A tryptophan flanked by lysine and arginine side chains marks this site on an MmcQ/YjbR family DNA-binding protein from Pseudoramibacter alactolyticus.

Target: MKDLRRQVEVWLAAENGDAPEYLWAKFPNHAVFRRKDNRKWYALVAEVPREKLGLAEKAPVPVLVVKCEPFLKDLLLEMPGYRPAYHMNKEHWITVLLDGSVPFEKIVEHLAMSRELAGGKK

Starting design, an 86-residue minibinder: MNFEKMTKEDIEKLIEKVEKMDDKEIEKFVDDLNDGVQDREIGIEDEAIIAKAERLSAEVMIVIDDNPKKAKELALKILRLMLENR

Backbone model:
Amino acid sequence: MKDLRRQVEVWLAAENGDAPEYLWAKFPNHAVFRRKDNRKWYALVAEVPREKLGLAEKAPVPVLVVKCEPFLKDLLLEMPGYRPAYHMNKEHWITVLLDGSVPFEKIVEHLAMSRELAGGKK
Amino acid sequence: MNFEKMTKEDIEKLIEKVEKMDDKEIEKFVDDLNDGVQDREIGIEDEAIIAKAERLSAEVMIVIDDNPKKAKELALKILRLMLENR
């Protein structure tokens, strides 16, 4: 549990064969995950200053940003460990803190749901 | 916003509208545009052109907070790719 980002990346490789892509030289730790079959984005893993998430501290925290249905998103935003989407469209994405406030089993559910929402072709 | 179904005329009108947008309007618009690019729903089939749109979209995501005028310029480049590839 100490390195949830690593756990997420390991799980994504094992379950889906998906590897991180690094698209920004200025943000070398921002990792994008897309489905191999349709190349649609479904997750961003990053280190983000807490202040950019509306939190009081400045120290960075690892986050996962995933697609989320609007009704569920509104419910999750009332719970610890969830914040409005970082960089992504706030209507369709949500930020999950990878600091232990959300259990790994729940994080896996969010990843699976996001990947399904990014299912395009059928 | 459904970019896939836009005709050349729809895109031309959208470009004119975007050119007049203020910073707050651009912020909302680029969210929609980036979704379209990330979902590969911009009405372009050429992979090289899609890759160019993705690189532009990634830059928009970074600059929007600090330089909405630059974000607008980049967004307009994506729209022109869509227009030219209809």
């Amino acid at each position: 549990m100490k390195d949830l980002r690593r756990q997420v990346e390991v799980w994504l490789a094992a379950e889906n064969g998906d590897a991180p892509e690094y698209l920004w030289a200025k943000f070398p730790n921002h990792a994008v995950f897309r489905r191999k079959d349709n190349r649609k984005w479904y997750a961003l893993v990053a280190e983000v200053p807490r202040e950019k998430l509306g939190l009081a501290e400045k120290a960075p925290v690892p986050v996962l940003v995933v697609k989320c249905e609007p009704f569920l998103k509104d419910l999750l935003l009332e719970m610890p460990g969830y914040r409005p989407a970082y960089h992504m469209n706030k209507e369709h994405w949500i930020t999950v803190l990878l600091d232990g406030s959300v259990p790994f089993e729940k994080i896996v559910e969010h990843l699976a749901m996001s990947r399904e929402l990014a299912g395009g072709k059928k | 916003m459904n970019f896939e179904k836009m005709t050349k005329e729809d895109i031309e009108k959208l470009i004119e509208k975007v050119e007049k947008m203020d910073d707050k309007e651009i912020e909302k618009f680029v969210d929609d545009l980036n979704d379209g690019v990330q979902d590969r729903e911009i009405g372009i089939e050429d992979e090289a052109i899609i890759a160019k749109a993705e690189r532009l979209s990634a830059e928009v995501m970074i600059v929007i907070d600090d330089n909405p005028k630059k974000a607008k310029e980049l967004a307009l480049k994506i729209l022109r790719l869509m227009l030219e590839n209809r």

That tryptophan is target W41, and the binder meets it and its neighbors with helix 2, helix 3 and the loop between them. Structures and outcomes are computed rather than measured, with each outcome reflecting how a prediction rates that variant's interface. Each design is compared with its parent, the best design so far.

## Design 1: D31->N

Binder D31, in helix 2, rests against target N89. With asparagine there, predicted affinity falls, and the change is dropped. The new residue still touches target N89, but the salt bridge from binder K28 to target E91 and some contacts with target W24 disappear. The local contacts offer no clear explanation.

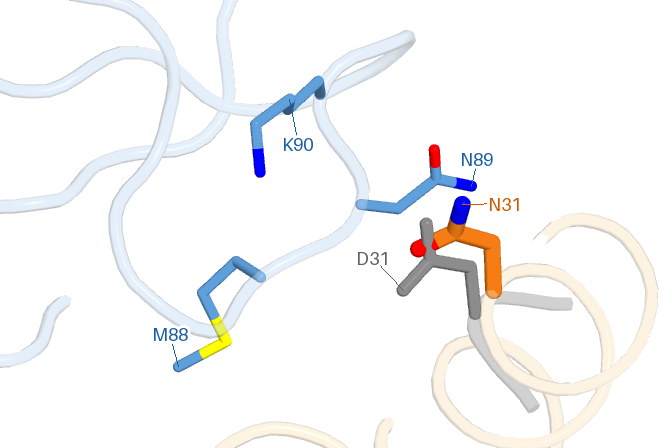
Binder D31->N beside target M88, N89 and K90, with the old side chain gray, the new one orange and target residues blue. Here and below, any dashes link polar atoms that lie close in one sampled model; the description keeps to bonds found in a majority of the models.

## Design 2: E54->R

In helix 3, binder E54 forms a salt bridge with target R34. The design scores below the parent and is set aside. The arginine lies against target R39 and brings its positive charge near target R34, probably turning attraction into repulsion.

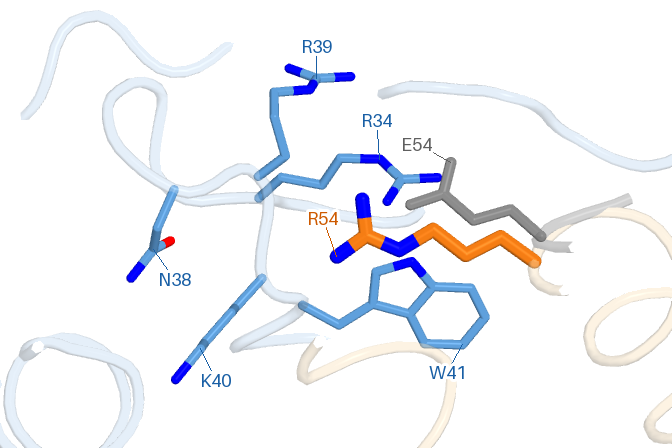
Binder E54->R with target R34, R39 and W41.

## Design 3: D39->N

Binder D39, at the end of helix 2, touches target K40 and pairs with target K67. Predicted affinity holds about level, so the parent stays. Asparagine hydrogen-bonds to target K67, which suggests that a neutral polar group can stand in for the charge here.

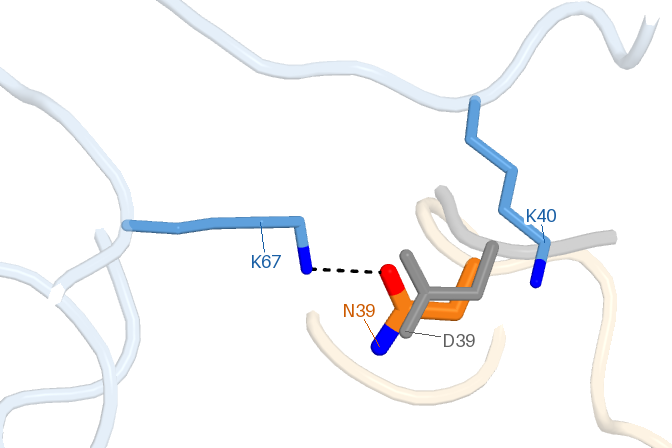
Binder D39->N near target K40 and K67.

## Design 4: E54->Y

Tyrosine replaces binder E54, the salt-bridge partner of target R34. It comes out behind in the prediction and is not kept. The tyrosine lies along target R34 and hydrogen-bonds to it, while the backbone bond between binder Q38 and target W41 is lost. A bulky neutral ring seems a poor substitute for a carboxylate.

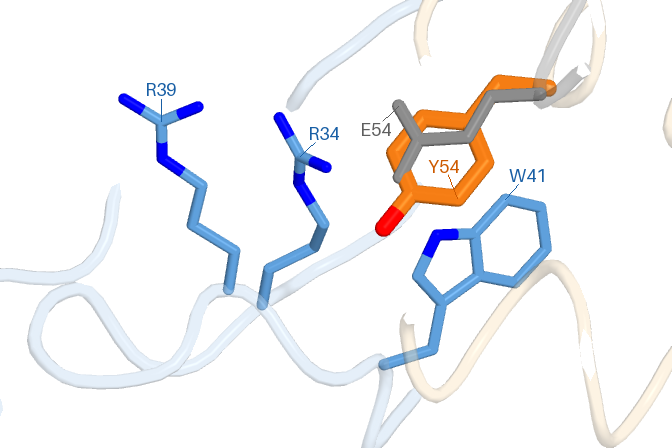
Binder E54->Y beside target R34, R39 and W41.

## Design 5: R40->K

Binder R40, in the loop, leans on target R39, close to the like charges of that residue and target R34. The design scores about even with the parent, which stays. Lysine still touches target R39 without the close approach of charges, but any relief appears too small to matter.

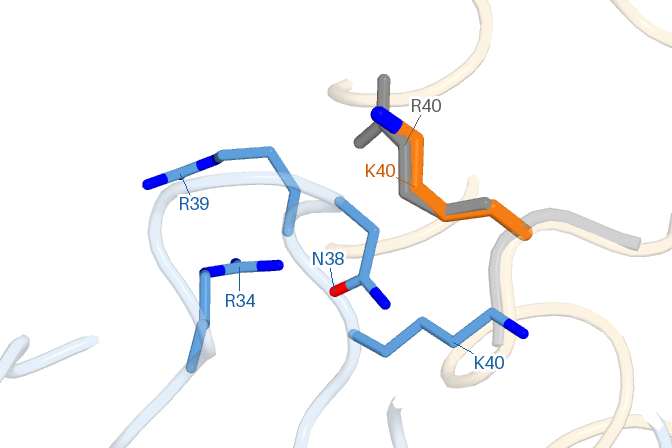
Binder R40->K with target R34, N38, R39 and K40.

## Design 6: D39->E/M61->L

Binder D39 contacts target K40 and K67, while binder M61, in helix 3, nestles among target W24, W41, H87 and M88. Predicted affinity falls, and neither change is kept. Glutamate forms salt bridges with both lysines, but leucine reaches only target W41. The shorter, branched side chain may fill this hollow less well than methionine, though the changes are not tested separately.

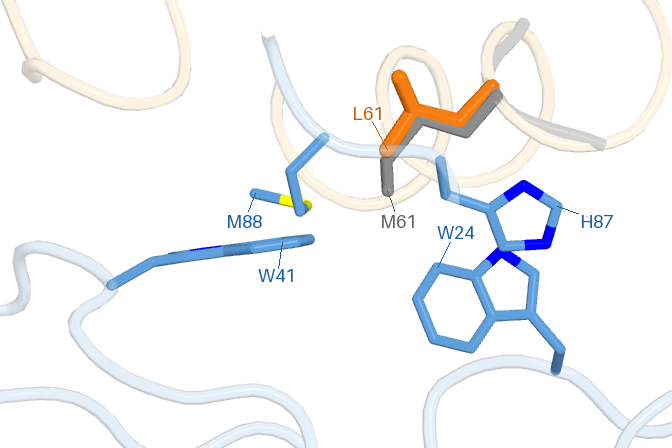
Binder M61->L among target W24, W41, H87 and M88.

## Design 7: D31->G/R40->A

Binder D31 sits against target N89, and binder R40 against target R39. The pair comes out roughly level in the prediction, leaving the parent in place. Glycine hydrogen-bonds to target N89 through its backbone, and alanine makes no lasting contact. Neither original side chain seems essential, so lost charge alone is unlikely to explain design 1.

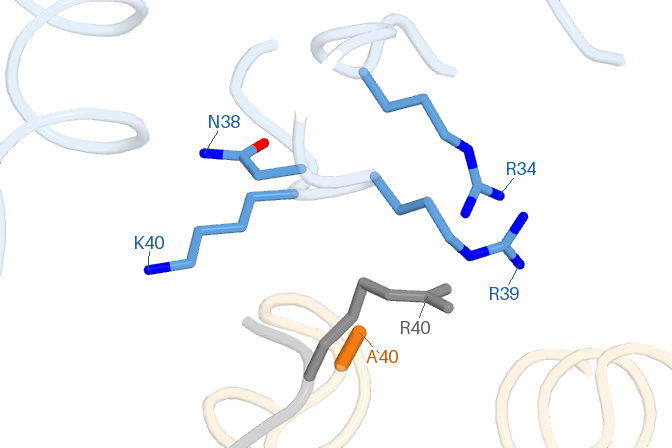
Binder R40->A near target R34, N38, R39 and K40.

## Design 8: Q38->A

Binder Q38, in helix 2, lies against target W41, and their backbones share a hydrogen bond. Predicted affinity is about unchanged, and the parent stays. Alanine preserves both interactions, suggesting that the glutamine amide adds little.

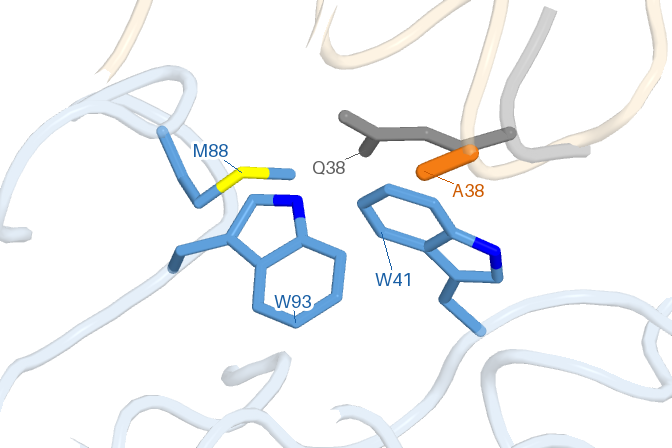
Binder Q38->A with target W41, M88 and W93.

## Design 9: D32->N/D35->H/D39->L/E54->D

In helix 2, binder D32 grazes target N89, binder D35 hydrogen-bonds to target N89 and H92, and binder D39 pairs with target K67. Binder E54 pairs with target R34. The combination scores below the parent and is discarded.

The binder shifts, and its Q38 loses hold of target W41. The new aspartate keeps the bridge to target R34, but histidine only brushes target W41, and asparagine and leucine find no stable partner. Losing the polar contacts along helix 2 is a plausible cause, though no single change can be blamed.

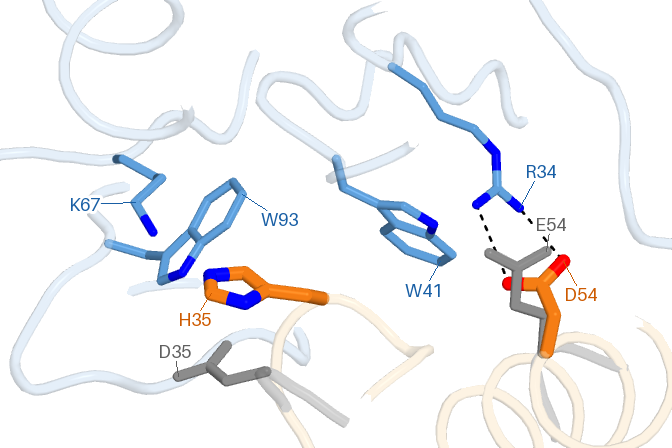
Binder D35->H/E54->D with target R34, W41, K67 and W93, the old binder laid onto the new pose.

## Design 10: D39->Y/R40->Y

Binder D39 meets target K40 and K67, and neighboring binder R40 meets target R39. This design comes out behind in the prediction and is dropped. Binder Y39 hydrogen-bonds to target K67, and binder Y40 to target R34 and R39, while binder D35 loses its bond to target H92. Adjacent rings may fit awkwardly, but the contacts do not settle the cause.

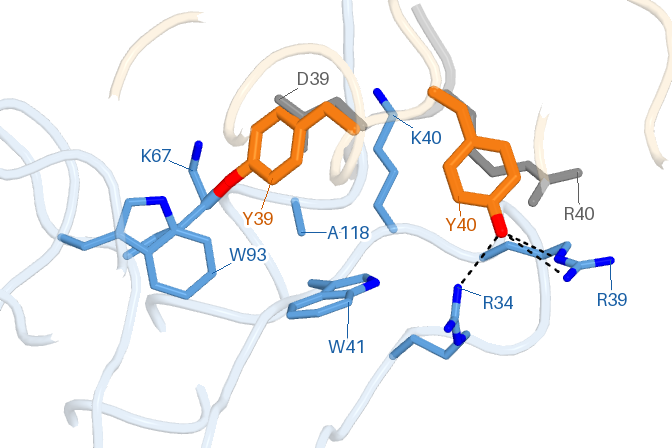
Binder D39->Y/R40->Y beside target R34, R39, K40 and K67.

## Design 11: I62->V

Binder I62, in helix 3, sits against the rings of target W24 and F27. Predicted affinity rises, and this design becomes the parent. Valine retains both contacts and also meets target H87. Being one carbon smaller, it probably settles more easily among the rings.

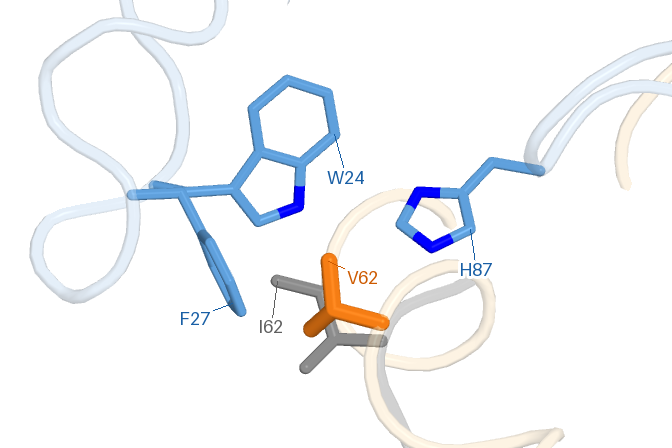
Binder I62->V among target W24, F27 and H87.

## Design 12: E54->D

Binder E54, paired with target R34, now changes to aspartate alone. The design scores above the parent and replaces it. Aspartate keeps the salt bridge and adds a hydrogen bond to target W41, while binder R40 bonds to the backbone of target N38. The shorter acid appears to place its charge better, a benefit that the other changes in design 9 may have masked.

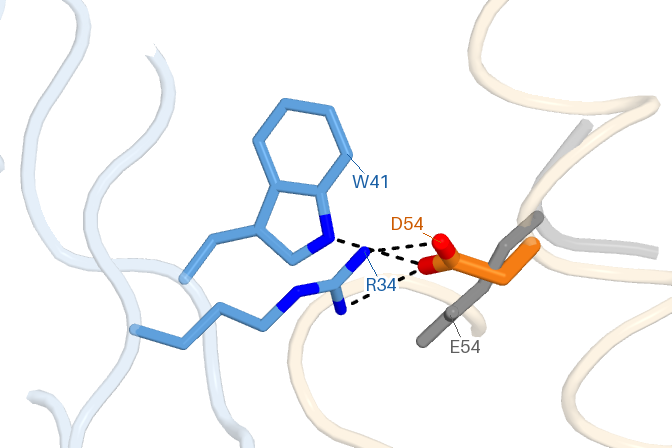
Binder E54->D with target R34 and W41.

## Design 13: Q38->L/V60->S

Binder Q38 contacts target W41, whereas binder V60, in helix 3, has no regular target partner. Together the changes come out ahead in the prediction, and both carry forward. Leucine keeps the backbone bond and packing with target W41 and also reaches target M88. Serine stays out of contact, and binder D32 gains a hydrogen bond to target N89. Added hydrophobic packing is a likely reason, although leucine is not tested alone.

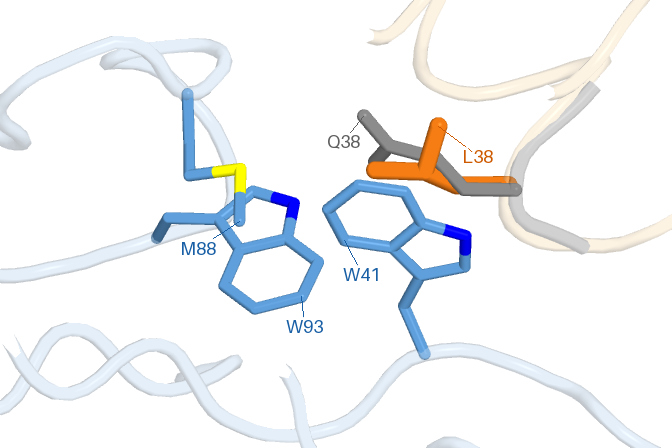
Binder Q38->L beside target W41, M88 and W93.

## Design 14: A58->R

Binder A58, in helix 3, touches target W24 and W41, and its backbone hydrogen-bonds to the former. Predicted affinity falls, so alanine stays. Arginine keeps these contacts and reaches target L23, but its charge approaches target R34. Binder L38 and D54 lose their hydrogen bonds to target W41, suggesting crowding as well as repulsion.

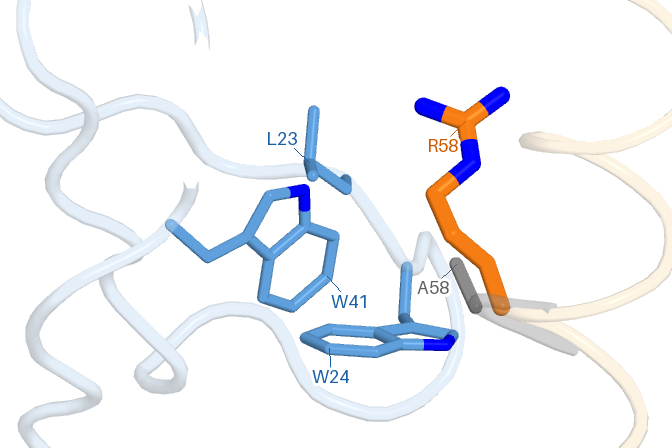
Binder A58->R with target L23, W24 and W41.

## Design 15: I26->L/E27->K/R55->Q/E59->D

Binder I26 and E27, in helix 2, and binder R55, in helix 3, make no sustained target contact. Binder E59 just brushes target W24. The design scores above the parent, and all four changes are kept.

Glutamine hydrogen-bonds to the backbone of target L23. Leucine remains out of contact, aspartate still grazes target W24, and lysine sits near the like charge of target K90. The new hydrogen bond may help, but the gain can only be assigned to the group.

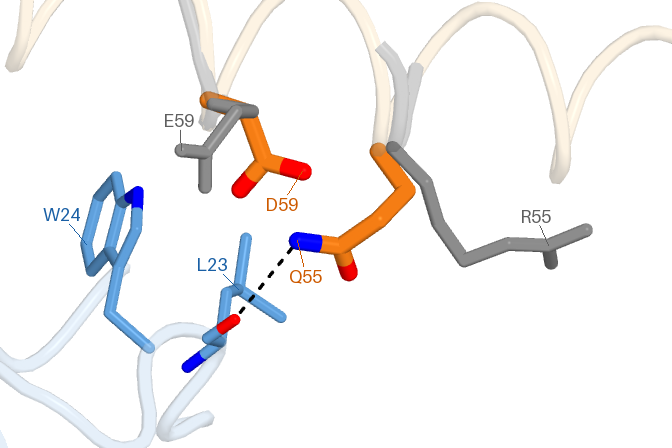
Binder R55->Q/E59->D near target L23 and W24.

## Design 16: R40->S/V62->A

Binder R40 bonds to the backbone of target N38 and rests on target R39 and K40. Binder V62 touches target W24, F27 and H87. Predicted affinity falls sharply, and the parent stays. Serine only skims target N38 and R39, while alanine retains just target F27. Since design 7 tolerates a small residue at binder position 40, lost packing at position 62 seems the likelier cause, though the arginine has gained contacts since then.

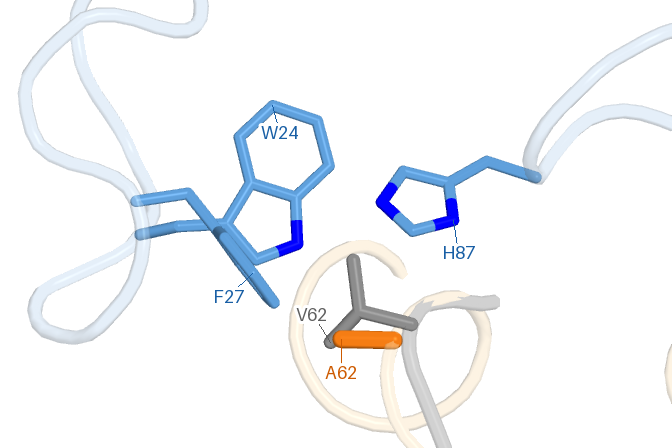
Binder V62->A among target W24, F27 and H87.

## Design 17: D31->T/D32->Q/D35->I/A58->I

Binder D31, D32 and D35 hydrogen-bond to target N89, the last also to target W93. Binder A58 lies against target W24 and W41. The design comes out far behind in the prediction and is discarded.

The binder moves, with threonine hardly reaching target N89 and glutamine out of contact. Binder I35 rests on target N89 and E91 without hydrogen bonds, and binder I58 adds contact with target M88. Binder L38 loses its backbone bond to target W41. Lost polar contacts and extra bulk beside the tryptophans could both contribute.

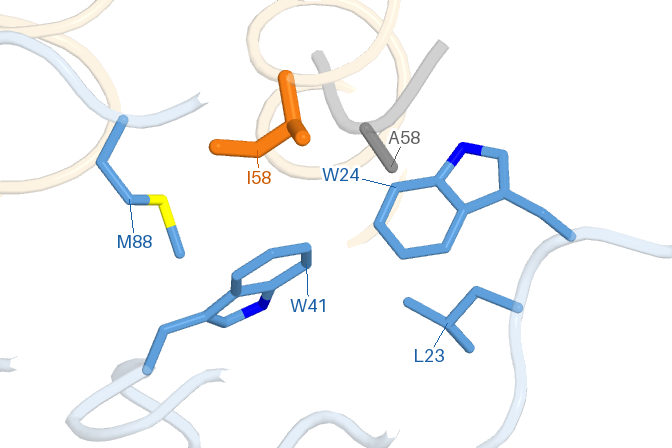
Binder A58->I with target L23, W24, W41 and M88.

## What the predictions favor

Design 15 is the best overall, scoring far above the start with a confidently predicted interface. It carries I26->L/E27->K/Q38->L/E54->D/R55->Q/E59->D/V60->S/I62->V.

Final sequence: MNFEKMTKEDIEKLIEKVEKMDDKELKKFVDDLNDGVLDREIGIEDEAIIAKADQLSADSMVVIDDNPKKAKELALKILRLMLENR

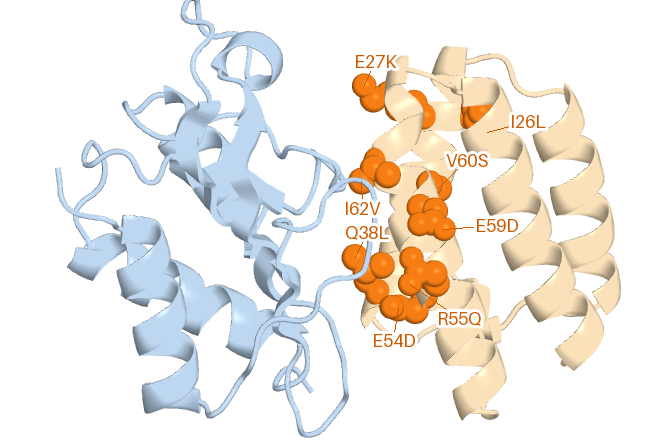
The final complex, with the target pale blue, the binder pale orange and side chains that differ from the start as orange spheres.

The predictions favor a nonpolar center of closely fitted side chains. Binder L38 and M61 cover target W41 and M88, the small binder A58 fits against target W24 and W41, and binder V62 meets target W24, F27 and H87. Size matters, with valine preferred to isoleucine at binder position 62.

Around that center they favor polar partners. Binder position 54 calls for an acid, preferably aspartate, to engage target R34 and W41. Binder D31, D32 and D35 hydrogen-bond to target N89, although their individual value is unresolved. Aspartate or asparagine serves at binder position 39, opposite target K67, and binder Q55 may help by reaching the backbone of target L23. Binder position 40 is more forgiving, at least in the starting design.

The predictions argue against arginine or tyrosine at binder position 54, arginine at 58 and asparagine at 31. On the weaker evidence of combined changes, they also discourage shortening binder M61 to leucine, trimming binder V62 to alanine, placing tyrosines at binder positions 39 and 40, and removing several aspartates from helix 2 at once.